Q: The target is Protein RnfH: MIVGVAYAKPTVQVWKHVDVPEGTSAREAIERSGLLAQFPEIDLEVNKVGIFGAICPLDRTLAEGDRVEIYRPIHPEAELLEKKR

The starting minibinder is: GYSEKEIRKMAKKILESDSDGPVVKIEPGPDYLKIAKMILKFLKKEFANASPKIKKIIKRLEKRIKKNVIGPENVTAGAIFDLMEIREARKAEQ

Folding the sequences together gives this model.
Amino acid sequence: MIVGVAYAKPTVQVWKHVDVPEGTSAREAIERSGLLAQFPEIDLEVNKVGIFGAICPLDRTLAEGDRVEIYRPIHPEAELLEKKR
Amino acid sequence: GYSEKEIRKMAKKILESDSDGPVVKIEPGPDYLKIAKMILKFLKKEFANASPKIKKIIKRLEKRIKKNVIGPENVTAGAIFDLMEIREARKAEQ
Repeated sequence: MIVGVAYAKPTVQVWKHVDVPEGTSAREAIERSGLLAQFPEIDLEVNKVGIFGAICPLDRTLAEGDRVEIYRPIHPEAELLEKKR
Repeated sequence: GYSEKEIRKMAKKILESDSDGPVVKIEPGPDYLKIAKMILKFLKKEFANASPKIKKIIKRLEKRIKKNVIGPENVTAGAIFDLMEIREARKAEQ
């Protein structure tokens, strides 16, 4: 089945199509997409993921035509600033 | 901020691009949600008589903007991906 994996930052938007077996999870699709290598700043323990704007767990089973979206951190700005200190 | 004319031009450029599409730069700021709303307005006008598949994409964008649970930056990024998805749906229907 074909699913999408998408990641955006302010200056770049990437959407990959990935052919995966039925029963593939959001995590597996992200890993197959190559986006983790292309964007080393992505940390699936920090970045939330979702399908068409609905946050989902990484073990969510995907359906044909789903677009898995990797979100930039959904504020709090205070937490992000503390990590950079 | 971005004008409605600038956003309409950007959206048309994405719709007419190849599958890899152009990279769009959207400067961080308070206008992110307004950008998504302008994209929605353009899509509703441009695709008023489009297929059910394309109308479903537009309806999902409208819901995402209304709920805004993922934050304005991610909502606007989603609107750009919706433009790319509509571009691909149009090509498949031709």

A: All structures and binding outcomes here are predictions, with no experimental measurements behind them.

Q: Do the binder mutations V23E, M38R, K67N and I70T together weaken binding?

A: No, predicted binding looks unaffected. Binder loop residue I70 lies against target G53, I55, Y71 and I74, while the smaller threonine keeps only Y71. The other mutated positions at most graze the target. Binder R64 gains a salt bridge to target E69, which may offset the loss. The starting design remains the running best.

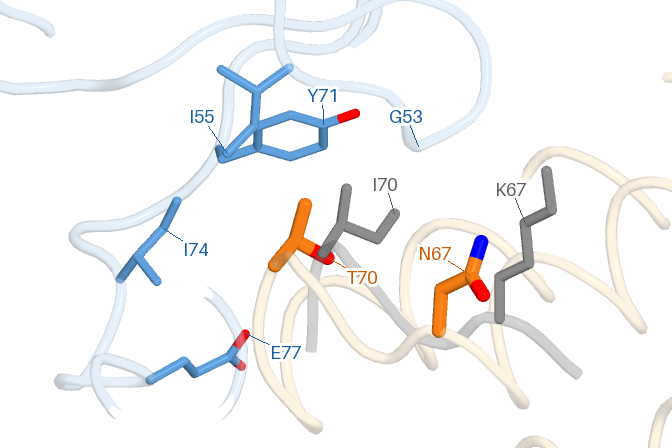
Binder mutations I70T and K67N with target G53, I55, Y71 and I74, showing old side chains in gray, new ones in orange and target residues in blue. Only one of the repeated predictions is pictured each time, with dashes for its possible hydrogen bonds; the discussion ignores those that don't recur across predictions.

Q: Is the design with I26V a worse binder than the running best?

A: No, it is predicted to bind about the same. This loop position hydrogen-bonds to target P10 backbone to backbone, which valine does as readily as isoleucine. The mutation is not kept.

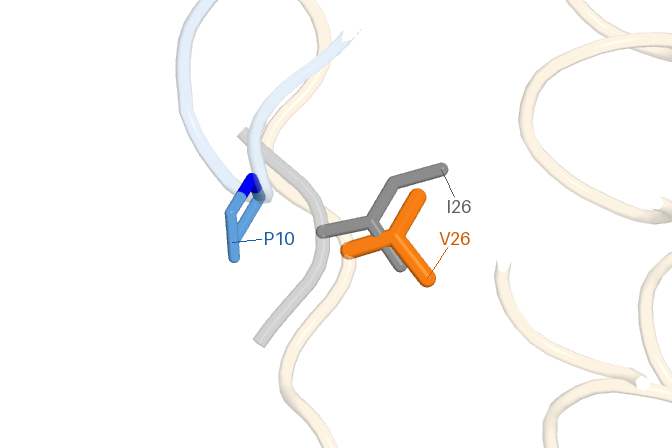
Binder mutation I26V beside target P10.

Q: How does D82E alter the interaction with the target?

A: It leaves the modelled interaction about as strong. Binder D82, in helix 4, forms a salt bridge with target R67. The longer glutamate preserves that bridge, though it also sits near the like-charged target E69. The running best stands.

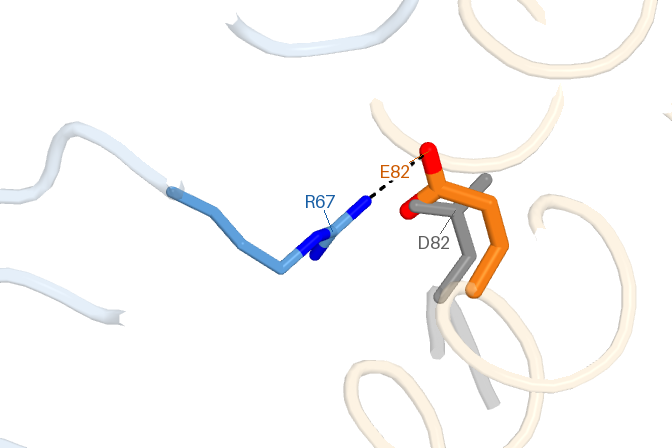
Binder mutation D82E beside target R67.

Q: Imagine a design that differs from the running best only by P28M. How would its affinity compare?

A: Its expected affinity is roughly unchanged. The binder's loop proline rests on target P10, whereas methionine finds no lasting partner, and binder I26 loses its backbone bond. New contacts from binder R64 to target F52 and E69 may compensate. The mutation is set aside.

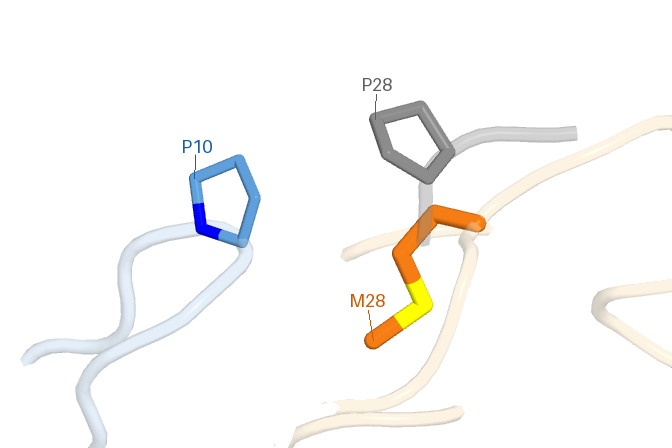
Binder mutation P28M beside target P10.

Q: Does the D82Q design lose affinity?

A: Yes, predicted affinity is lost, so D82 stays. Neutral glutamine gives up the salt bridge to target R67. Since the similarly sized glutamate is tolerated, the negative charge seems to be what matters.

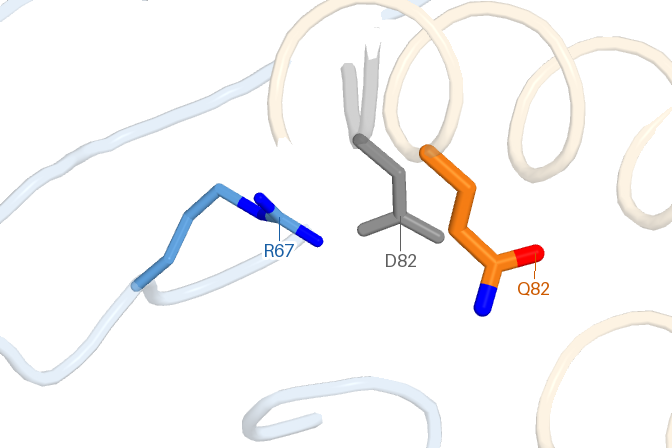
Binder mutation D82Q beside target R67.

Q: Do I26V, P28L, D31G and I70T together weaken binding?

A: No, they greatly strengthen predicted binding, and this becomes the running best. Binder L28 keeps the contact with target P10, reaches target Q13 and makes a backbone hydrogen bond to P10, plausibly using the amide hydrogen that proline lacks. Binder V26 now bonds to target Q13, while binder P22 gains a backbone bond to target W15. Binder G31, like the aspartate before it, has no steady contact, and T70 retains only target Y71. The loop seems to pair better with the target's strand, but no single mutation can take the credit.

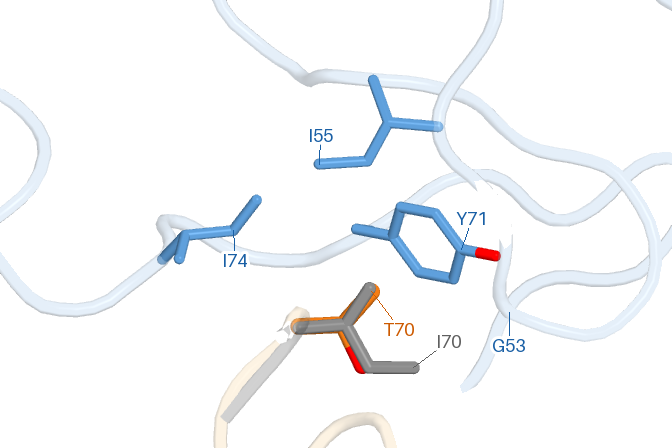
Binder mutation I70T with target G53, I55, Y71 and I74.

Q: Is the binder worse than the new running best after P22M, K25Y, Y32V and M84W?

A: Yes, it is predicted to bind far worse, and none is kept. In the binder's loop, M22 loses proline's hold on target W15 and K16, Y25 loses lysine's contact with target V12, and the backbone bonds to target Q13 disappear. Binder V32 gives up only a glancing contact. Binder W84 touches more of the target than methionine does, but that apparently cannot make up for the loosened loop.

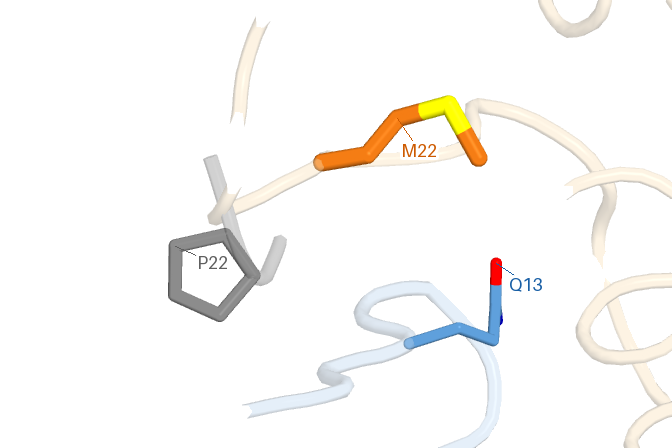
Binder mutation P22M near target Q13, with the old binder laid onto the new pose.

Q: How do P22Q, V23Q, F81M and D82Y alter the interaction?

A: The computed interaction is sharply diminished, so the running best stands. Binder F81, in helix 4, nestles among target A6, Y7, A8, Q13, V14, W15 and R67, while methionine reaches only A6. Binder Y82 leans on target R67 without a salt bridge. Binder Q22 keeps its backbone bond and Q23 adds a hydrogen bond to target Q38, so the helix mutations are the likelier cause, though neither is isolated.

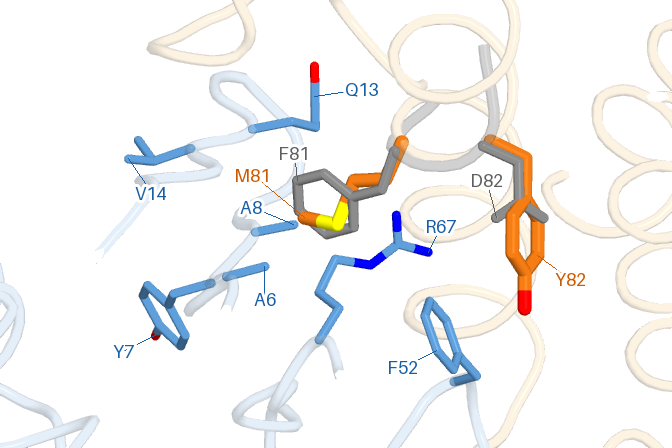
Binder mutations F81M and D82Y with target A6, Y7, A8, Q13, V14, F52 and R67.

Q: Suppose only S19D is added to the running best. How would affinity compare?

A: Predicted affinity is slightly higher, and the mutation is carried forward. Neither serine nor aspartate at this loop position touches the target steadily, so the contacts do not explain the gain.

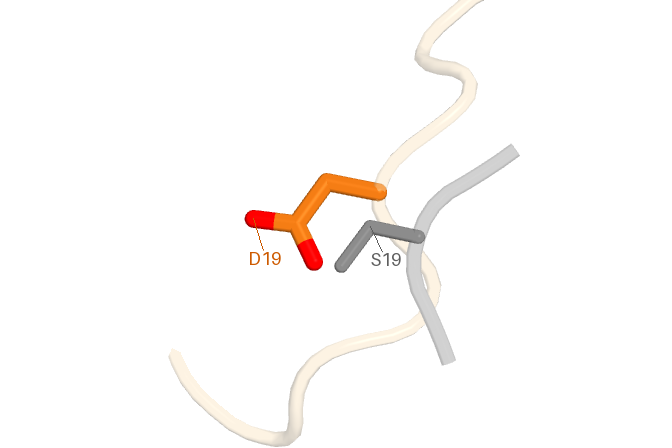
Binder mutation S19D, with no target residue close enough to be drawn.

Q: Does the design with R60W, G71P, F81L and D82Q lose affinity?

A: Yes, expected affinity falls steeply, and the design is dropped. It cannot be placed reliably on the target, so its new contacts are unknown. In the running best, binder R60 rests on target F52, binder G71 hardly touches, and binder F81 and D82 supply broad packing and a salt bridge. D82Q is already unfavorable alone in the starting design, but the blame here cannot be divided.

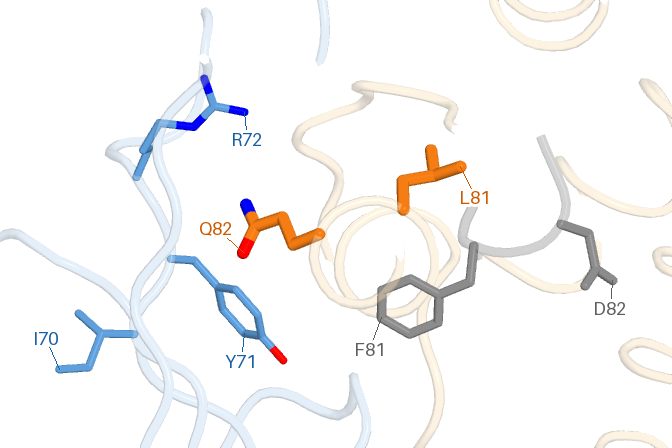
Binder mutations F81L and D82Q near target I70, Y71 and R72, with the old binder laid onto the new pose.

Q: Does T70V weaken binding?

A: Yes, it is predicted to, so T70 stays. In the running best, this threonine meets target G53, I55 and Y71. Valine loses G53, and binder R64 loses its salt bridge to target E69. The two side chains are similar in size, so threonine's hydroxyl may help position the loop.

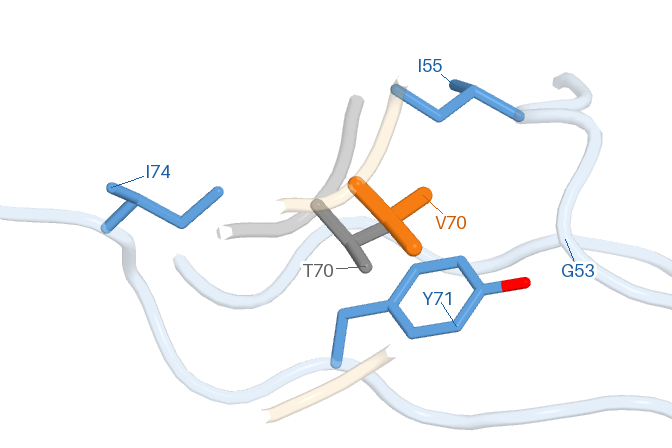
Binder mutation T70V with target G53, I55, Y71 and I74.

Q: Is the binder worse after I80L than the running best is?

A: Yes, modelled binding is worse, and I80 stays. Both residues touch target Q13 from helix 4, but with leucine, binder V23 loses target V14 and binder L28 loses target Q13. Moving the side chain's branch point may unsettle the loop.

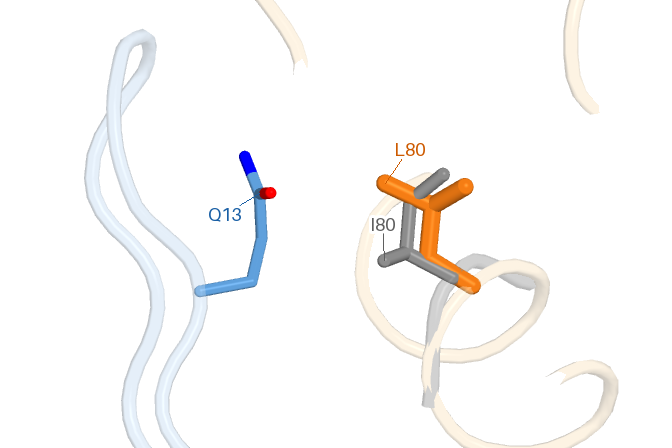
Binder mutation I80L beside target Q13.

Q: How does L28N alter the interaction?

A: The predicted interaction is greatly diminished, so L28 stays. Asparagine abandons target P10 and Q13 and hydrogen-bonds to target R72, while binder P22 lets go of target W15 and K16. Asparagine also has a backbone amide hydrogen, which suggests that leucine's nonpolar side chain helps seat the loop.

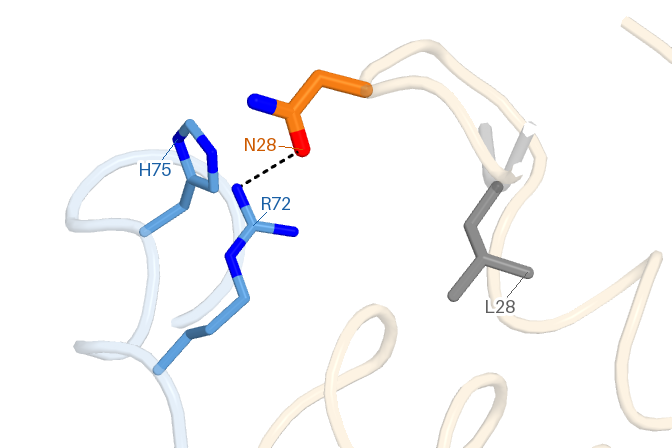
Binder mutation L28N near target R72 and H75, with the old binder laid onto the new pose.

Q: Imagine the running best with only V23E changed. How would its affinity compare?

A: Its computed affinity is slightly higher, and the mutation is kept. Valine at this loop position touches target V14, while the longer glutamate also reaches target V12. No salt bridge appears, so the extra packing may explain the gain.

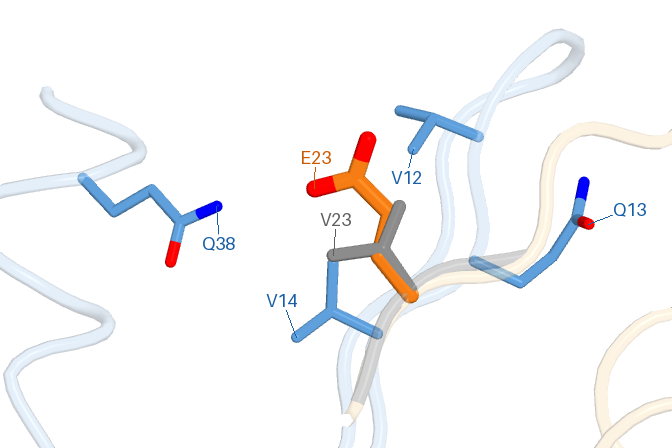
Binder mutation V23E with target V12, Q13, V14 and Q38.

Q: Which design is best overall?

A: The one carrying S19D, V23E, I26V, P28L, D31G and I70T. It has a confidently modelled interface and is predicted to bind far better than the start. Its sequence is: GYSEKEIRKMAKKILESDDDGPEVKVELGPGYLKIAKMILKFLKKEFANASPKIKKIIKRLEKRIKKNVTGPENVTAGAIFDLMEIREARKAEQ

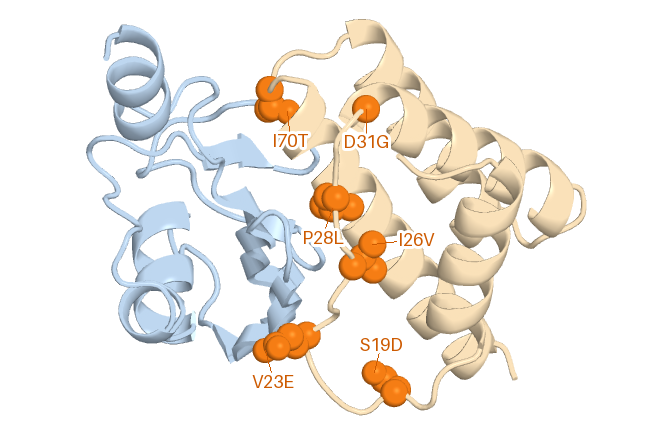
The whole final complex, with the target pale blue, the binder pale orange and side chains that differ from the start as orange spheres.

Q: What does this target want from a binder?

A: The predictions favor a binder loop whose backbone, at positions 22, 24, 26 and 28, hydrogen-bonds to target W15, Q13 and P10, with nonpolar leucine at 28 and a slight preference for glutamate at 23. In binder helix 4, they favor aromatic F81 against the target's strands, isoleucine over leucine at 80, and an acid at 82 facing target R67. Threonine is preferred to valine at binder position 70, beside target I55 and Y71. They disfavor neutralizing binder D82, putting asparagine at 28, and combinations that replace F81 or pull the loop off the target's strand.